Substitutions in a minibinder against a Priestia acetyltransferase

A methionine set in a loop, with a proline and aromatic residues close by, marked this site on a GNAT family acetyltransferase from Priestia. The binder was a helical miniprotein of 84 residues. All structures and effects on binding described here were computed, and none was measured.

Target sequence: MNIQTFNAVYSIMEAAFPPSERRTREGQLKLLNHEQYSIKTKENENGDIVAFLASWQFPSFSFIEHIAVSSSCRGQGLGKLLIHDHLQSTNKPTILEVEPCCDDTTERRIRFYENLGFHKNDFPYMQPPLQKGEDFIPLDIMSTPSLLNDSEFSTIKEQLFREVYKLQ

Starting binder sequence: SAEEAYYALSPEELREIVIAYVRLRRAYRRGEFRGLDEEGVRRRIRETNERVSREEGVDMRSSLLGWVEASFARALLSGERRRN

Folding the sequences together gives this model.
Amino acid sequence: MNIQTFNAVYSIMEAAFPPSERRTREGQLKLLNHEQYSIKTKENENGDIVAFLASWQFPSFSFIEHIAVSSSCRGQGLGKLLIHDHLQSTNKPTILEVEPCCDDTTERRIRFYENLGFHKNDFPYMQPPLQKGEDFIPLDIMSTPSLLNDSEFSTIKEQLFREVYKLQ
Amino acid sequence: SAEEAYYALSPEELREIVIAYVRLRRAYRRGEFRGLDEEGVRRRIRETNERVSREEGVDMRSSLLGWVEASFARALLSGERRRN
Repeated sequence: MNIQTFNAVYSIMEAAFPPSERRTREGQLKLLNHEQYSIKTKENENGDIVAFLASWQFPSFSFIEHIAVSSSCRGQGLGKLLIHDHLQSTNKPTILEVEPCCDDTTERRIRFYENLGFHKNDFPYMQPPLQKGEDFIPLDIMSTPSLLNDSEFSTIKEQLFREVYKLQ
Repeated sequence: SAEEAYYALSPEELREIVIAYVRLRRAYRRGEFRGLDEEGVRRRIRETNERVSREEGVDMRSSLLGWVEASFARALLSGERRRN
């Protein structure tokens, strides 16, 4: 990924996620060298980057860490396309974190993922912060093609905490 | 630290904190914190947590309520919200 593309992706990420849910620019740039990490993008008709999906490939599952569509391009199915392409690219279960249902917007987001084959798990979960000094945040874990059992959830959480969030 | 506080939680304590936090977010989305200064926000958080405890029959330890209040107040007062 060239620096111009990265800058466009990071700008969308900053607009979409609070500091606890994203890395510093430097930390994010360094992550591009990680073999298990990748970013896929979508462009508008002018060639501008307007959406991205950032993911991890682990031996037993894939993890969608960030997905965002620029506010100028929402409602055009770009999020669905990014997720569909990701799911077609792997034969492993896919995991994501979603804001808990608390209003119409969060409910629609959960239904969006459900329509794509994800299931919302009822395990209590908090996302560790990606920046120093930030807090853990309650999120729900969604998984495809099925719900997780207790053992699967525990194993996935441990791997996310260790590999993605760098907790020891 | 936040990490130390997290690892001190039992699974049941984690569940209680998550439930309390989500109910505060619901109250926020309904506009129950609009126009409040910092003291007003912290007072409304405590009122909401007390109402939830009463309605759900949950007797959360004061340290857990303190954690929820501090974490949620920081998020609200900083204006930090997930947009996508």

That methionine was the target's M126. In the starting model, binder helix 1 lay against the target's M126, F136, F161 and L167. Helix 2 ran from the target's P124 and P138 to the acidic loop spanning E99 to D103. Helix 4 reached the target's M126 and D135, and the binder's tail rested near the target's A16 and E21. Each trial made one substitution in the best design so far and was compared with that design.

Trial 1. A2N, in helix 1, was expected to leave binding about as it was. The binder's alanine had packed against the target's F136, and asparagine kept that contact while adding a hydrogen bond to the target's D135. Meanwhile, the binder's tail lost its contacts with the target's P19 and E21. A new hydrogen bond can be worth little when water could satisfy the same groups. The starting design remained the best so far.

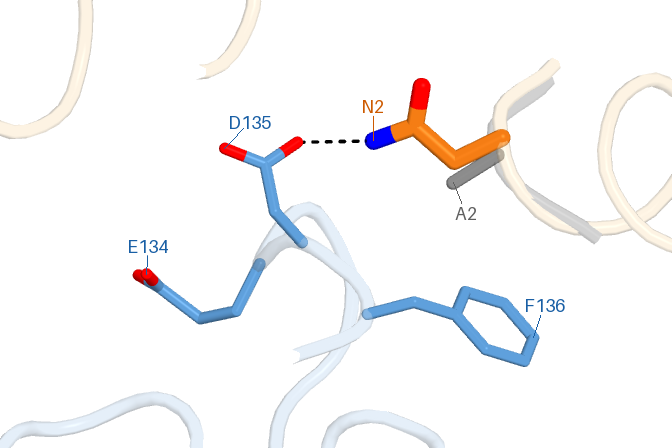
A2N beside the target's E134, D135 and F136, with the old side chain in gray, the new one in orange and target residues in blue. The close-ups each come from a single predicted structure, whose polar contacts are dashed; some don't hold up in repeat predictions, and the text doesn't count them.

Trial 2. The predicted verdict on S71V, in helix 4, was improved binding. Serine had only grazed the target's D135 and F136, whereas valine packed against D135. Its branched, nonpolar side chain probably filled a small gap that serine had left open. The gain came even though the binder's R25 stopped packing against the target's E99. S71V was carried forward.

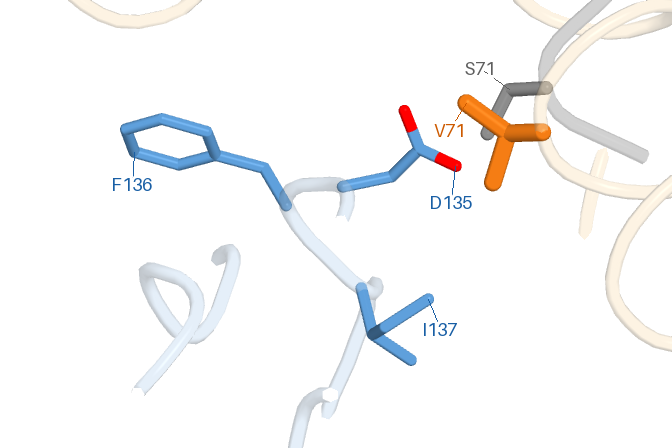
S71V with the target's D135, F136 and I137.

Trial 3. With A2R installed, the design proved a roughly equivalent binder in the model. Arginine gave up alanine's contact with the target's F136, packing instead against the target's D135, forming a salt bridge with it and hydrogen bonding to the backbone of G133. These polar gains may simply have offset the lost nonpolar packing. The substitution was not kept.

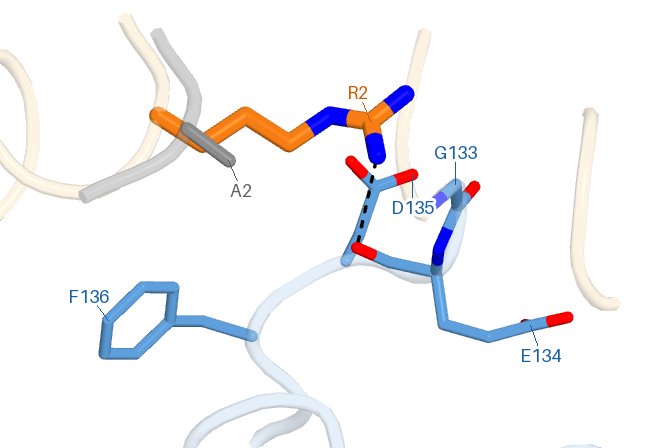
A2R with the target's G133, E134, D135 and F136.

Trial 4. With E80D, the binder was predicted to hold the target much as before. In the binder's tail, glutamate had rested on the target's P19, and the shorter aspartate rested on the neighboring P18. The charge was unchanged and one proline contact replaced another, which fitted the neutral result. E80 stayed.

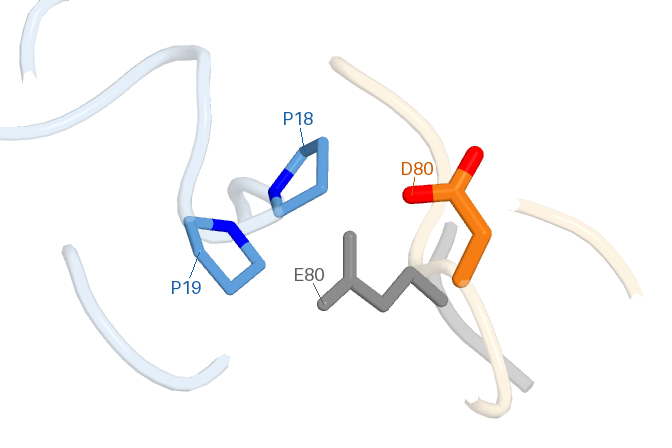
E80D with the target's P18 and P19.

Trial 5. F33L rendered the modelled binder stickier toward the target. Neither phenylalanine nor leucine made a steady target contact from this loop following helix 2, and the binder's V18 lost its packing against the target's P138. The contacts therefore did not explain the gain, although leucine might have altered how the binder's own helices settled. F33L joined S71V in the best design so far.

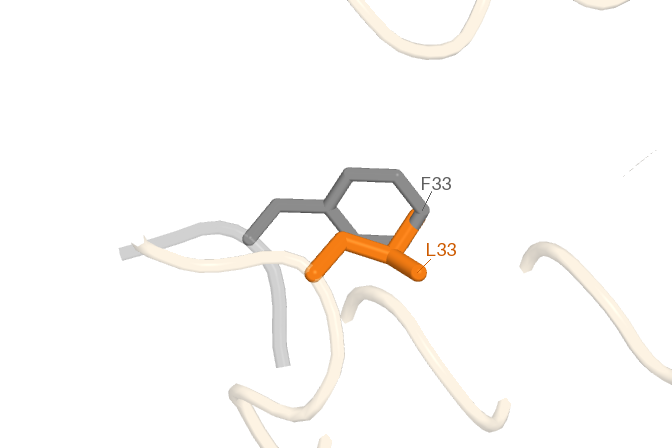
F33L, with no target residue close enough to be drawn.

Trial 6. With R81M, the computed affinity for the target stayed about where it was. This tail arginine had only brushed the target's P18, while methionine packed against the target's E99. The tail made other new contacts too, but the binder's R29 lost its salt bridge to the target's E99 and its packing on C102. Gains and losses appeared to cancel, and R81 was retained.

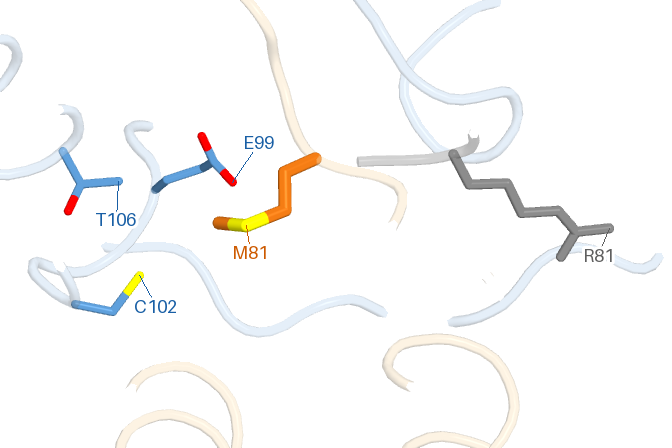
R81M with the target's E99, C102 and T106, the old binder laid onto the new pose.

Trial 7. L14F, in helix 2, was expected to weaken binding severely. Leucine had packed against the target's P124 and M126. Phenylalanine touched both and reached Y125 as well, but the binder's neighboring R15 came away from the target's P124. The rigid ring was probably too bulky for a space that suited leucine, so touching more of the target did not mean fitting it better. L14 was kept.

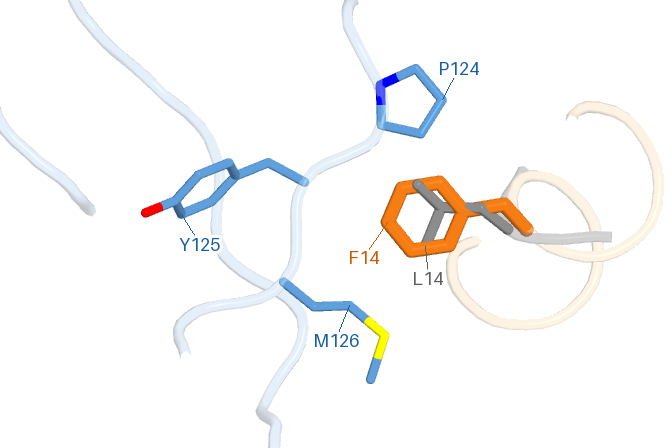
L14F with the target's P124, Y125 and M126.

Trial 8. The predicted verdict on E38P, in helix 3, was greatly reduced binding. The glutamate had no steady contact with the target, yet the proline variant could not be placed on the target with confidence. Proline restricts the backbone and lacks an amide hydrogen, so it may have disturbed the binder's own structure, although no contact established a cause. The variant was discarded.

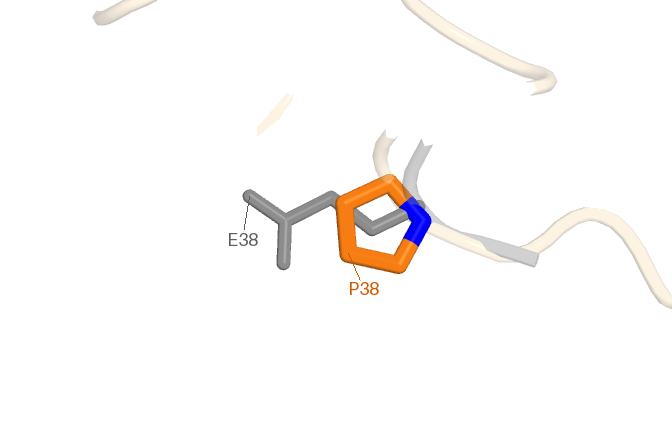
E38P, with the variant laid onto the earlier design's pose and no target residue near enough to draw.

Trial 9. With V71Y installed, the design was modelled as an inferior binder. Valine had packed against the target's D135 alone. Tyrosine extended to the target's M126 and F136 and hydrogen bonded to the F136 backbone. The binder's V18 and R82 also gained contacts, but its I17 lost hold of the target's M126. Taken with the serine result, this suggested room at position 71 for a compact nonpolar group, with a large ring crowding its neighbors. V71 stayed.

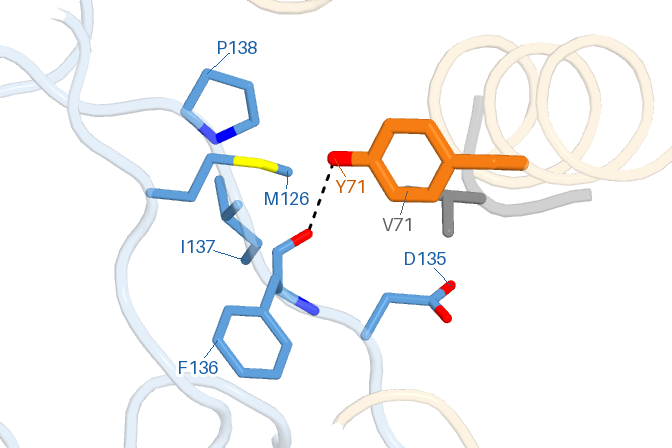
V71Y with the target's M126, D135, F136, I137 and P138.

Trial 10. With R74L, the prediction was that the binder would grip the target less avidly. From helix 4, arginine had formed a salt bridge with the target's D135, which the shorter, uncharged leucine scarcely reached. Losing that charge pair was the likely cost, since nothing took its place. R74 was retained.

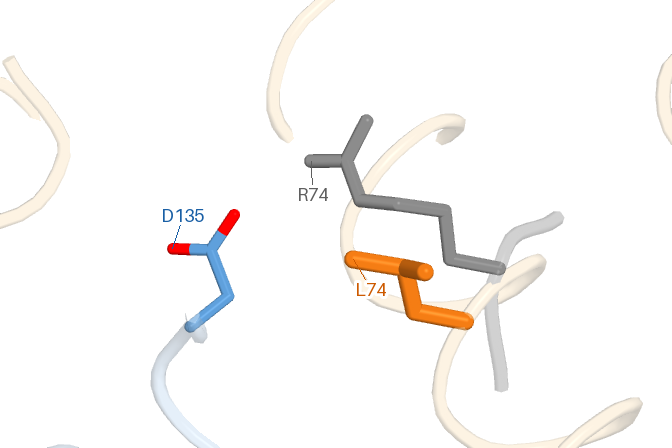
R74L with the target's D135.

Trial 11. Y21R, in helix 2, made the binder far less sticky toward the target in the model. Both side chains packed against the target's P138, but a flat aromatic ring generally suits a proline better than a flexible, charged chain does. Contacts also shifted widely. The binder's Y7, R15 and V18 found new partners, while the target's F136, P124 and D103 lost their packing with the binder's A2, V18 and R29, respectively. The tyrosine may have helped seat the whole binder, and it was kept.

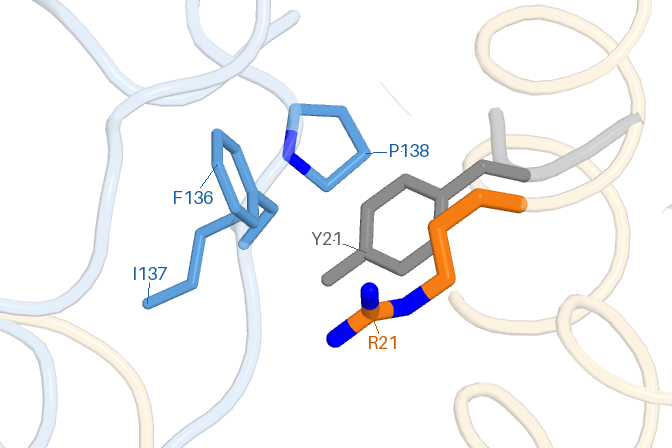
Y21R with the target's F136, I137 and P138.

Trial 12. With R29K, the predicted affinity held roughly steady. This helix 2 arginine had formed salt bridges with the target's E99 and D103 and packed against C102 and D103. Lysine preserved all but the bridge to E99, and the binder's R83 gained a salt bridge with the target's E21. Either positive side chain seemed adequate beside the acidic loop. The best design so far kept R29.

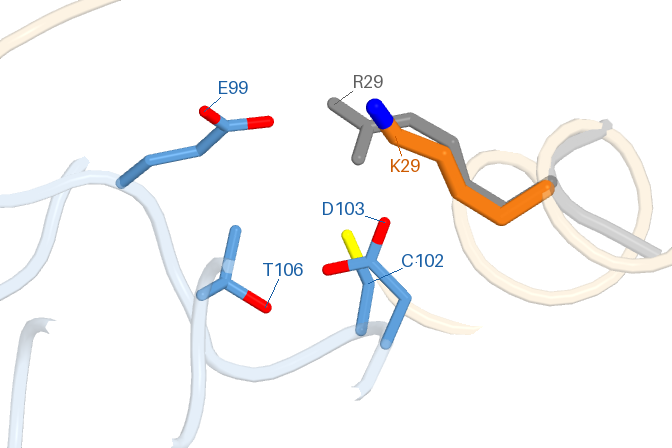
R29K with the target's E99, C102, D103 and T106.

Trial 13. R74E was expected to weaken binding. It removed the salt bridge with the target's D135 and placed a negative charge near the target's E134. A new hydrogen bond from the binder's W67 to the target's D135 did not make up the difference, and the binder's R29 slipped off the target's C102. Together with R74L, this pointed to a need for positive charge at position 74. The substitution was dropped.

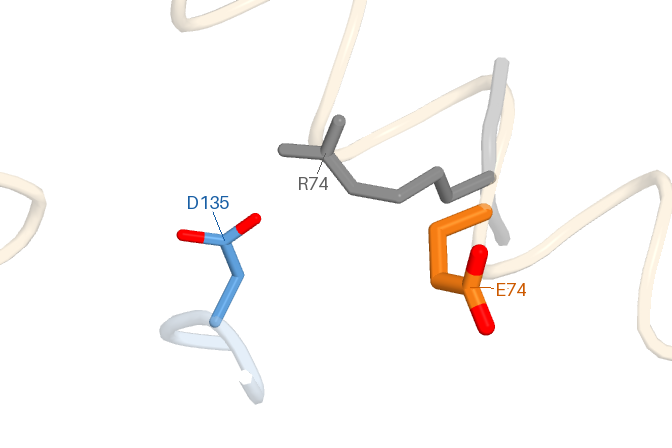
R74E with the target's D135.

Trial 14. The computed verdict on R82L, in the tail, was reduced binding. Arginine had made only glancing contact with the target's P18 and E21. Leucine packed against the target's A16, and the binder's R74 gained packing on the target's D135, so the contacts offered no clear reason for the decline. A loose attraction between arginine and the acidic E21 may have been lost. R82 remained.

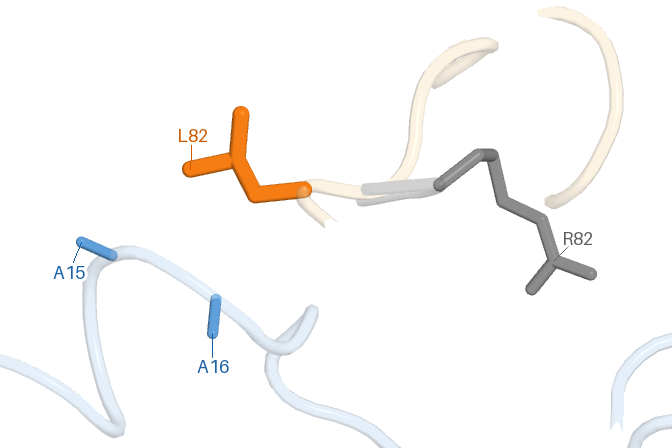
R82L with the target's A15 and A16, the old binder laid onto the new pose.

Trial 15. With L14W installed, the design was predicted to be a far poorer binder. Tryptophan kept leucine's contacts with the target's P124 and M126 and added Y125 and F161. Helix 1 shifted, however, as the binder's Y6 left the target's M126 for L167 and the binder's Y7 met the target's Q168. Like phenylalanine, the larger side chain appeared to displace its neighbors from a snug site. Leucine was again retained.

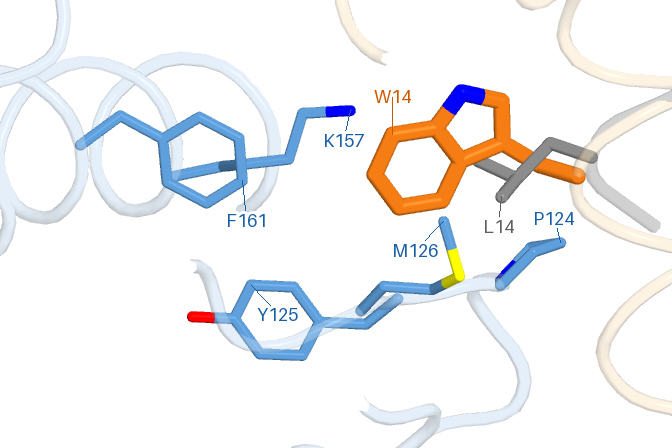
L14W with the target's P124, Y125, M126, K157 and F161.

Trial 16. With A2R, tried now in a design that also carried F33L, the modelled binder held the target less avidly. Arginine again traded packing on the target's F136 for packing and a salt bridge with D135, but this time made no hydrogen bond to the target's G133 backbone. That absence might explain the difference from trial 3. In neither setting did the added salt bridge bring a net benefit, and A2 stayed.

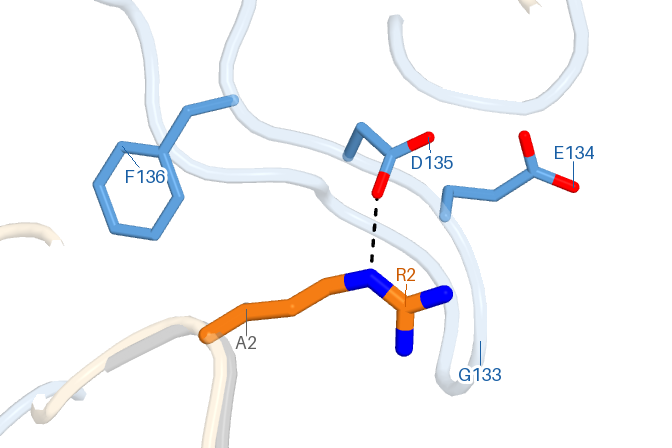
A2R in the design carrying F33L, with the target's G133, E134, D135 and F136.

Trial 17. Y7M, in helix 1, left the binder about as sticky toward the target as before, according to the prediction. Tyrosine had packed against the target's L167, whereas methionine only skimmed Q168. The binder's R29 also lost its bridge to the target's E99 and its contact with C102. These losses cost little, suggesting that none was essential. Y7 was left in place.

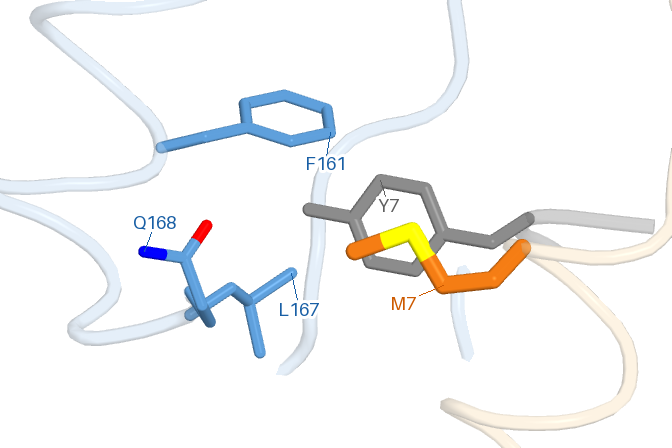
Y7M with the target's F161, L167 and Q168.

Trial 18. With V18K, the predicted affinity fell steeply. Valine had packed against the target's P124 from helix 2, and the lysine variant yielded no reliable bound arrangement. There were thus no new contacts to interpret, but forcing a long, charged side chain into a nonpolar patch would be costly. V18 was kept.

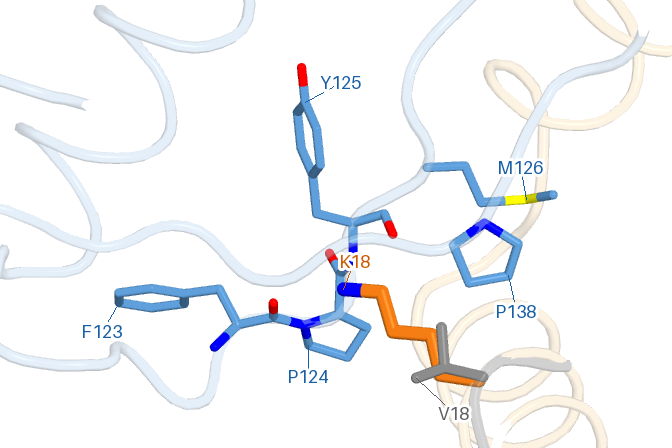
V18K with the target's F123, P124, Y125, M126 and P138, the variant laid onto the earlier design's pose.

The best design overall carried S71V and F33L. It was predicted to bind far better than the starting design, and its interface was modelled with confidence.

Final binder sequence: SAEEAYYALSPEELREIVIAYVRLRRAYRRGELRGLDEEGVRRRIRETNERVSREEGVDMRSSLLGWVEAVFARALLSGERRRN

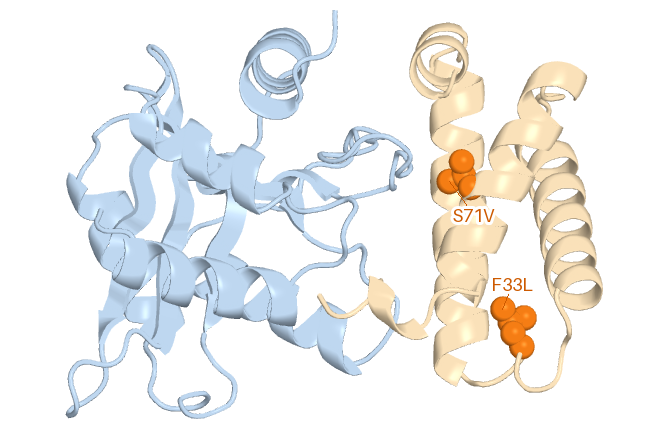
The whole final complex, with the target in pale blue, the binder in pale orange and the side chains that differ from the start as orange spheres.

For this target, the predictions favored closely fitted nonpolar side chains around the target's P124, M126 and P138. On the binder, that meant leucine at 14, valine at 18 and the aromatic tyrosine at 21, with the untested Y6 and I17 also packing against the target's M126. Beside the target's D135, they favored a compact valine at binder position 71 and a positive arginine at 74. The target's E99 and D103 were met by the binder's R25 and R29, with lysine serving about equally at 29. Leucine at 33 and arginine at 82 were preferred for reasons the contacts left unclear, while alanine sufficed at 2, and positions 7, 80 and 81 tolerated the changes tried.

The predictions disfavored aromatic bulk at binder positions 14 and 71, positive charge at 18 and 21, loss or reversal of the charge at 74, and proline at 38. Throughout, they rewarded side chains of suitable size and chemistry more than those that merely touched more of the target.